# Reshaping a minibinder against carbamoyl-phosphate synthase

The binder covers a surface of Bacillales carbamoyl-phosphate synthase (glutamine-hydrolyzing) made of an exposed strand near the chain's end, a largely hydrophobic patch and neighboring loops. The 72-residue minibinder lays its first strand along the target's strand and its helix across the patch.

Target: MKIPSTGAIIATIADKDKEEAAALLKGFHKLGYKIVATGGTAAALQEVGLDVTTINKLSEGTPNILDMIRTGEANFVFNTLTKGKTPQRDGFRIRREAVENGVVCMTSLDTVRELLTMLETINFSSEAMPV

Starting binder: MPKIEKYRYRFTFDDGSIGHHEITRTEYPDGSVRYRYKRLGPDYVSGLSYLQKIAINIELKNLIQEIKKEKQ

Backbone model:
């Protein structure tokens, strides 16, 4: 069974969640995902030892998180900065863009943990079929 | 007229769950290309959990990238 290992994960993690998120993201990194985050989140995750690529916030110009979602480079968005539900907040715009582009967006580290466990342990095969 | 190519896949999980999906690649006369994918068959025969559906989506995106590599 082939391990899913292409593309990137966009992480926007609340500071209170950084240790738990880093442990989970290290698991995804081991599976081959590139971890991408904005400056503050990137710095926090790097401090706890995660290999993270920095990308611009929406307010910092281009290329930014929305561009990455639109181009199909992102497989997942993990966003624990979920308390900002107003339309002006980056979290709302990011989640909306992810939905519009078919990018899975998770706002709970419990769900992220379940996904990692599944990717590390679930076994499935893919087989081409006649069209 | 656009060129349309279809690729079909069966995904089989250890618990016996099965997913059938199709990737459609459309190449337009101007050279632009669009990829779409959809589940085949009635929803009531899926039986797939939320996480199993996510795993299939990841693999479909991987398969699209493999198709892109073959076309480049």
């Amino acid at each position: 069974m082939k391990i899913p290992s292409t593309g990137a994960i966009i992480a926007t993690i609340a500071d209170k969640d950084k240790e738990e998120a880093a442990a989970l993201l290290k698991g995804f990194h081991k599976l081959g995902y590139k971890i991408v985050a904005t400056g503050g989140t990137a710095a926090a995750l790097q401090e706890v030892g995660l290999d993270v690529t920095t990308i611009n916030k929406l307010s910092e110009g281009t290329p930014n998180i929305l561009d990455m979602i639109r181009t199909g480079e992102a497989n997942f968005v993990f966003n624990t900065l979920t308390k900002g539900k107003t339309p002006q907040r980056d979290g709302f715009r990011i989640r909306r863009e992810a939905v519009e582009n078919g990018v899975v967006c998770m706002t709970s580290l419990d769900t992220v943990r379940e996904l990692l466990t599944m990717l590390e342990t679930i076994n499935f095969s893919s087989e081409a079929m006649p069209v | 007229m656009p060129k349309i190519e279809k690729y079909r896949y069966r995904f089989t999980f250890d618990d016996g769950s099965i997913g059938h999906h199709e990737i459609t690649r459309t190449e337009y006369p101007d050279g632009s290309v669009r990829y779409r994918y959809k589940r085949l068959g009635p929803d009531y025969v899926s039986g797939l959990s939320y996480l199993q559906k996510i795993a299939i989506n990841i693999e479909l995106k991987n398969l699209i990238q493999e198709i892109k590599k073959e076309k480049q």

All structures and effects here come from computation, and none from experiment. Every change is to the binder, and each mutant is built on and compared with the running best.

## 1. R10P and L51Q

Problem: Arg10 pairs backbones and forms a salt bridge with the target's Glu127, while helical Leu51 rests on the target's Glu114, Leu115 and Met118. With R10P and L51Q, is predicted binding stronger or weaker?

Solution: Much weaker. No reliable pose emerges. Proline lacks the amide hydrogen used in strand pairing and glutamine is polar, so either could be responsible.

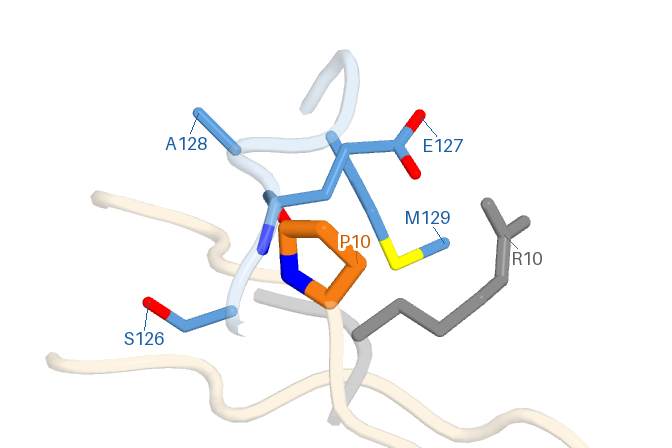
R10P laid onto the earlier pose near Glu127 and Met129, with the old side chain gray, the new one orange and target residues blue. In every panel, a dashed line is a polar contact in that particular model; only those that persist from model to model count as bonds in the text.

## 2. F13L and E59D

Problem: Strand residue Phe13 and helix residue Glu59 both touch the target's Phe124, and Phe13 also meets its Ile122. Do F13L and E59D improve modelled recognition?

Solution: No, it worsens. The binder's placement becomes uncertain. Both side chains shrink, perhaps leaving Phe124 less well covered.

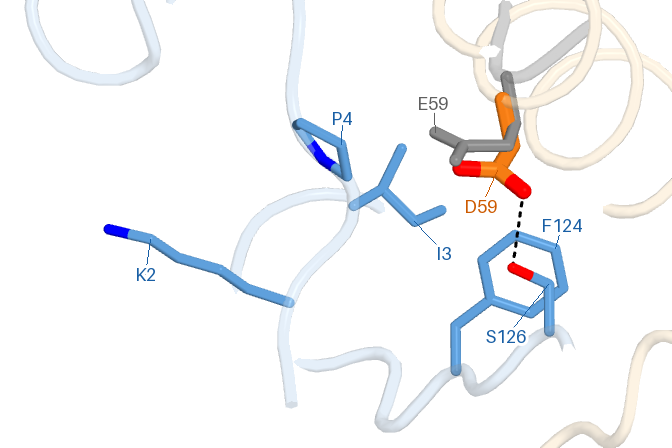
E59D near the target's Phe124 and Ser126.

## 3. R8W

Problem: Strand residue Arg8 pairs with the target's Met129 and lies against its Val131. What is R8W expected to do to binding?

Solution: It impairs predicted binding. The model settles on no trustworthy arrangement, so contacts cannot explain the loss.

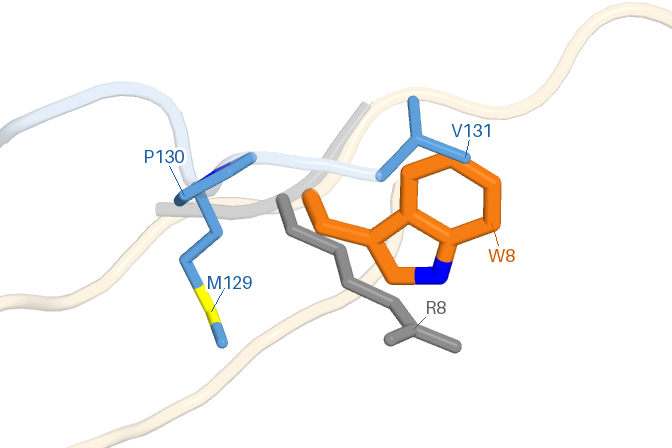
R8W beside the target's Met129, Pro130 and Val131.

## 4. K61Q

Problem: From the helix, Lys61 hydrogen-bonds to the backbone of the target's Gly102. Is the K61Q mutant predicted to bind more strongly or more weakly?

Solution: More weakly. Gln61 rests on the target's Asn75, and binder Tyr37 bonds to Gly102 instead. Lysine's long, charged side chain probably suits this loop's carbonyls better.

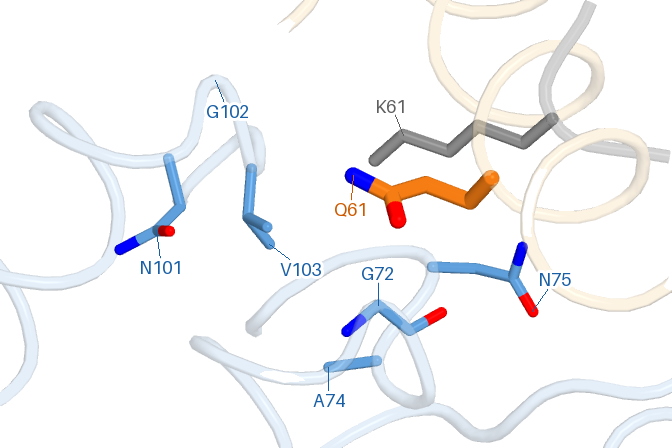
K61Q near the target's Asn75 and Gly102.

## 5. T12S and L51I

Problem: Thr12 pairs with the target's Ser125, and Leu51 sits on the target's helix. Do T12S and L51I improve predicted recognition?

Solution: No, it declines. No dependable pose is found. Serine favors strands less than threonine, and isoleucine favors helices less than leucine, so either may contribute.

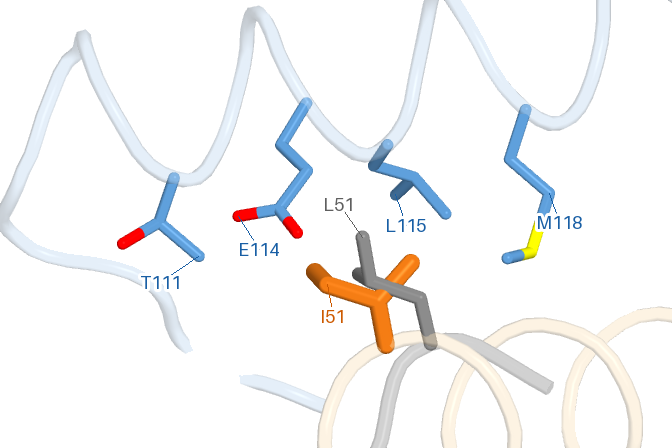
L51I beside the target's Glu114, Leu115 and Met118.

## 6. A55I

Problem: Small Ala55, in the helix, touches the target's Met118 and Phe124. How does A55I affect computed binding?

Solution: It enhances it. Ile55 keeps those neighbors and reaches the target's Leu115 and Leu119, apparently filling hydrophobic space that alanine leaves empty. Binder Tyr37 and Asn57 also gain bonds to the target's Gly102. A55I is carried forward.

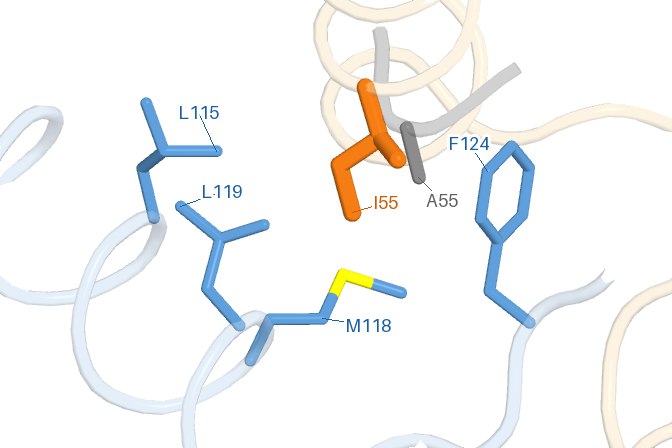
A55I among the target's Leu115, Met118, Leu119 and Phe124.

## 7. L51F

Problem: Leu51 lies against the target's Glu114, Leu115 and Met118. Does L51F make predicted binding stronger or weaker?

Solution: Neither; it is about equal. Phe51 also reaches the target's Thr111, but binder Ile54 and Ile55 lose touch with Leu115, possibly offsetting the gain. Leucine stays.

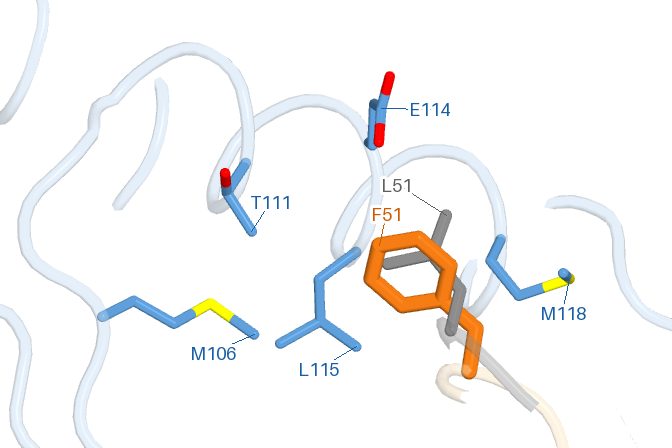
L51F near the target's Thr111, Leu115 and Met118.

## 8. R8F and Q65R

Problem: Arg8 pairs with the target's Met129, and helical Gln65 bonds to the backbone of the target's Thr71 and Gly72. Do R8F and Q65R give better modelled recognition?

Solution: Yes, it improves. Phe8 keeps the pairing and leans on the target's Met129 and Val131. Arg65 bonds to the target's Thr6, Gly72, Glu73 and Asn75, plausibly because its guanidinium can bridge these oxygen-rich loops. Their separate effects are unknown, and both are kept.

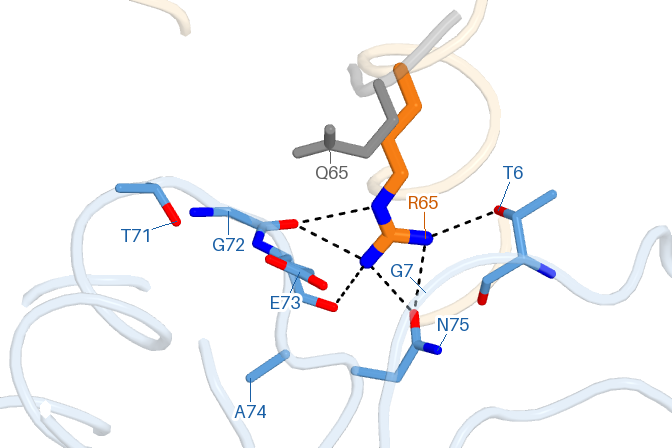
Q65R among the target's Thr6, Gly72, Glu73 and Asn75.

## 9. N62D and R65Q

Problem: Helical Asn62 bonds to the target's Pro4 backbone and Thr6, beside Arg65's network. What do N62D and R65Q do to predicted binding?

Solution: They impair it severely. Asp62 trades those bonds for one to the target's Asn75, and Gln65 bonds only to the target's Gly72. Losing hydrogen-bond donors near backbone carbonyls is a likely cause.

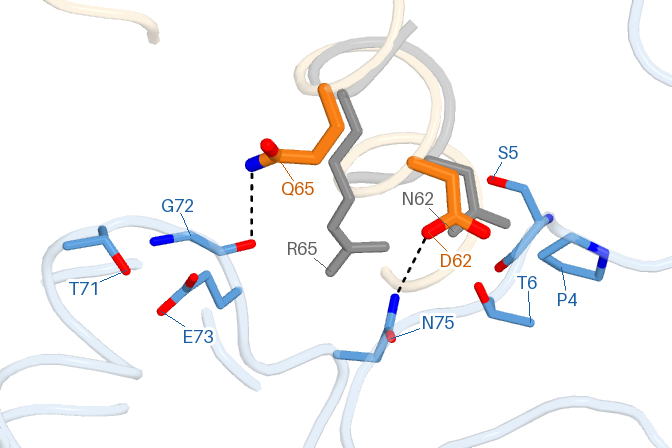
R65Q and N62D near the target's Pro4, Thr6, Gly72 and Asn75.

## 10. K61W and K68L

Problem: Along the helix, Lys61 bonds to the target's backbone at Asn101 and Gly102, and Lys68 at Thr71. With K61W and K68L, is expected binding stronger or weaker?

Solution: Weaker. Trp61 keeps the Gly102 bond but loses Asn101, Leu68 only grazes Thr71, and binder Arg65 loses some bonds. These loops seem to prefer flexible, positive donors.

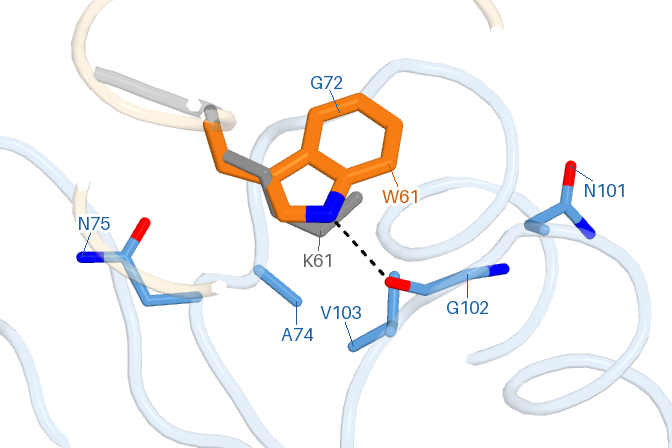
K61W near the target's Asn101, Gly102 and Val103.

## 11. Y37L

Problem: Tyr37, on the binder's third strand, bonds to the backbone of the target's Gly102. Does Y37L improve computed recognition?

Solution: No, it worsens. Leu37 makes no lasting target contact. The missing hydroxyl may matter, although L51F loses the same bond without a net cost.

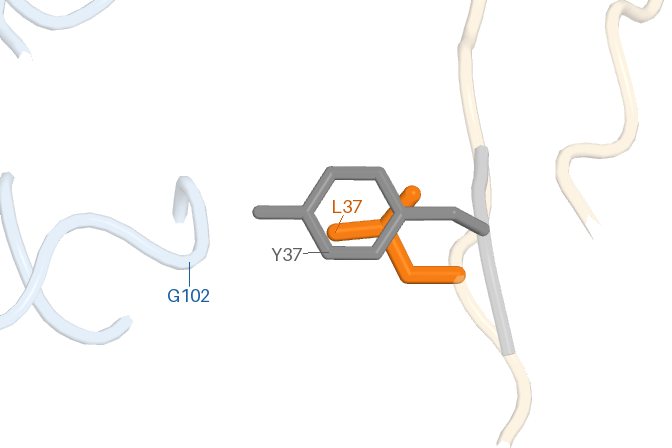
Y37L near the target's Gly102.

## 12. F8R and I54V

Problem: Phe8 lies on the target's Met129 and Val131, and helical Ile54 on its Val104, Met106 and Leu115. How do F8R and I54V affect predicted binding?

Solution: They enhance it. The restored Arg8 makes the same contacts as phenylalanine, while Val54 gives up Met106. The contacts do not explain the gain, and neither change can claim it alone. Both are carried forward.

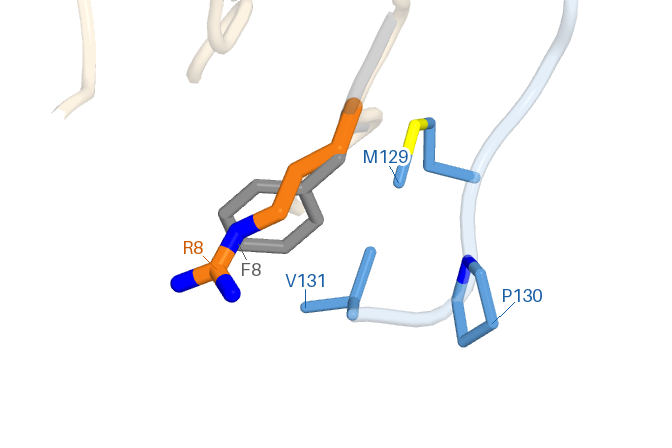
F8R beside the target's Met129 and Val131.

## 13. R10I and E59I

Problem: Arg10 pairs and forms a salt bridge with the target's Glu127, while Glu59 touches the target's Phe124 and bonds to its Ser126. Is modelled binding stronger or weaker with R10I and E59I?

Solution: Weaker. The strand pairing slips, so Ile10 partners the target's Ser125 and Arg8 takes Glu127. Ile59 meets the target's Ile3, Leu119 and Ile122. The salt bridge may help hold the strands in register.

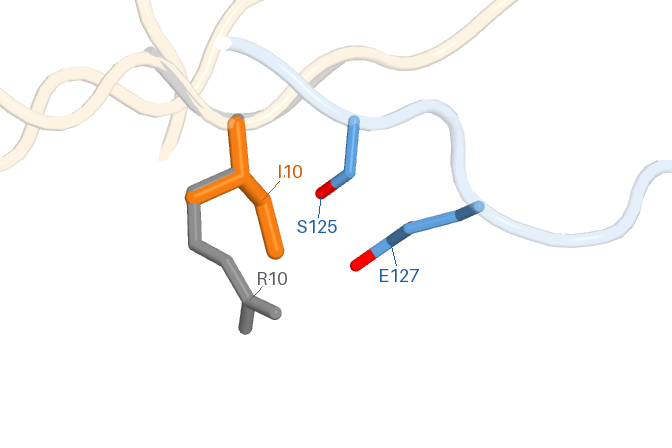
R10I near the target's Ser125 and Glu127, with the old binder laid onto the new pose.

## 14. F11V

Problem: Strand residue Phe11 covers the target's Phe124 and Ser126. Does F11V improve predicted recognition?

Solution: No, it worsens sharply. Val11 touches only Phe124, and binder Phe13, Ile55 and Glu59 each lose a contact. The large ring probably supports packing where the binder's strand and helix meet the target.

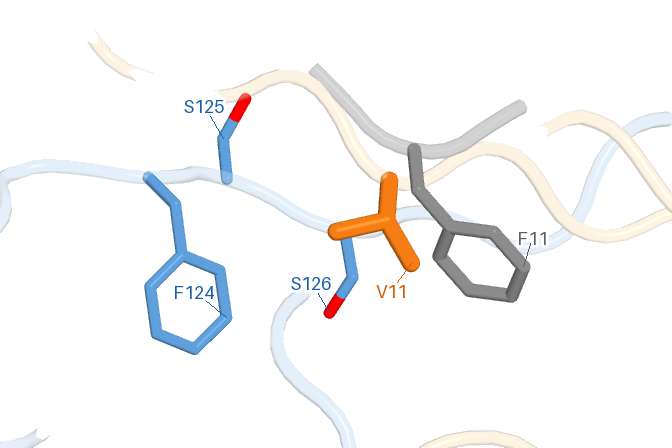
F11V beside the target's Phe124 and Ser126.

## 15. R10H and D14G

Problem: Arg10 holds the target's Glu127, and loop residue Asp14 bonds to the backbone of the target's Asn123. What do R10H and D14G do to expected binding?

Solution: They greatly impair it. His10 bonds to Glu127 without a salt bridge and pairs with the target's Ser125, while Gly14 merely brushes the target's Thr121. The register slips again, perhaps because both anchors are gone.

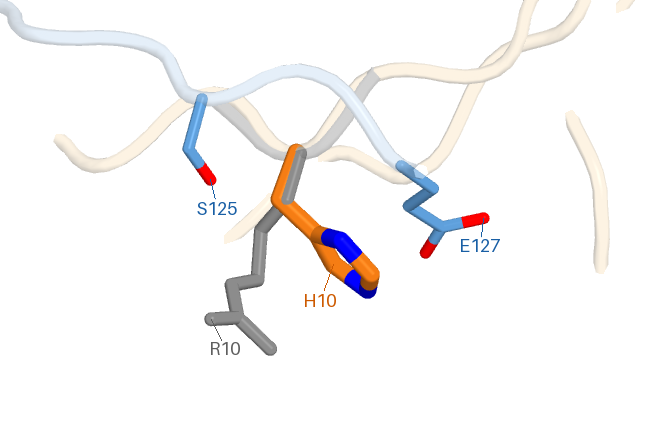
R10H near the target's Ser125 and Glu127, with the old binder laid onto the new pose.

## 16. E59I and N62D

Problem: Glu59 bonds to the target's Ser126, and Asn62 to its Pro4 and Thr6. Do E59I and N62D make predicted binding stronger or weaker?

Solution: Far weaker. Ile59 touches the target's Phe124 and Asp62 touches Pro4, but their hydrogen bonds vanish. Binder Ile55 also loses Phe124, suggesting that these polar links help seat the helix.

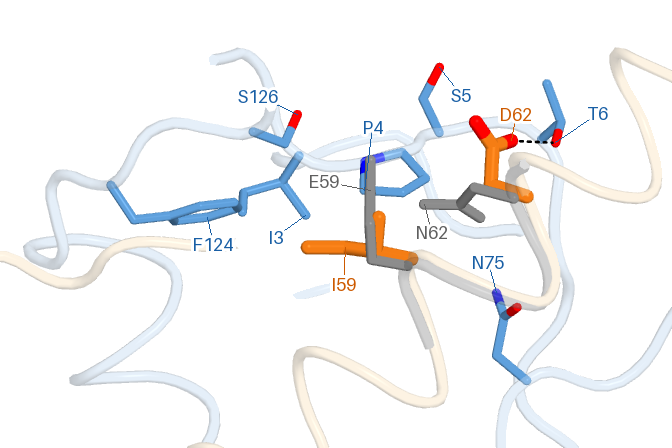
N62D and E59I near the target's Pro4, Thr6, Phe124 and Ser126.

## 17. L51E and E59D

Problem: Leu51 rests on the target's Glu114, Leu115 and Met118, and Glu59 on its Phe124 and Ser126. Do L51E and E59D improve computed recognition?

Solution: No, it falls steeply. Asp59 keeps the Ser126 bond, but Glu51 loses Leu115 and sits close to the negative Glu114. Repulsion is a plausible cause, though the shorter Asp59 may contribute.

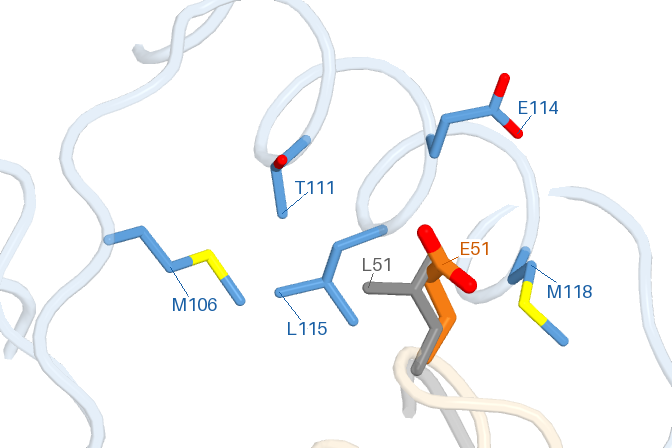
L51E near the target's Glu114, Leu115 and Met118.

## The overall best design

Mutant 12 is the overall best, differing from the start by I54V, A55I and Q65R. Its interface is modelled with confidence, and its predicted binding is far better than the starting binder's.

Final binder: MPKIEKYRYRFTFDDGSIGHHEITRTEYPDGSVRYRYKRLGPDYVSGLSYLQKVIINIELKNLIREIKKEKQ

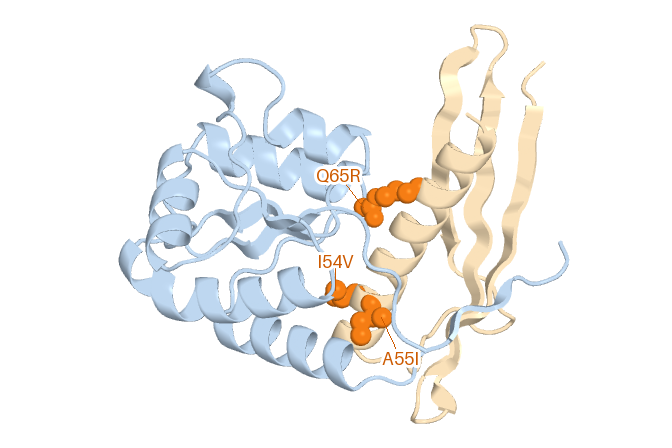
The final complex, with the target pale blue, the binder pale orange and side chains that differ from the start as orange spheres.

## What this target wants

The predictions favor a binder strand paired in register with the target's Asn123 to Met129. Binder Arg10 supplies a positive charge for Glu127, Phe11 and Phe13 give aromatic cover to Phe124, and Asp14 secures the end.

On the binder's helix, they favor hydrophobic Leu51, compact Val54 and bulkier Ile55 over the patch around the target's Leu115 and Met118. Farther along they favor polar side chains: Glu59 for the target's Ser126, and donors Lys61, Asn62, Arg65 and Lys68 for its loops. Several of these preferences rest on paired changes and are less certain.

The predictions argue against proline in the pairing strand, tryptophan at binder position 8, shrinking Phe11, removing Tyr37, stripping donors from the loop-facing positions and placing an acid beside the target's Glu114.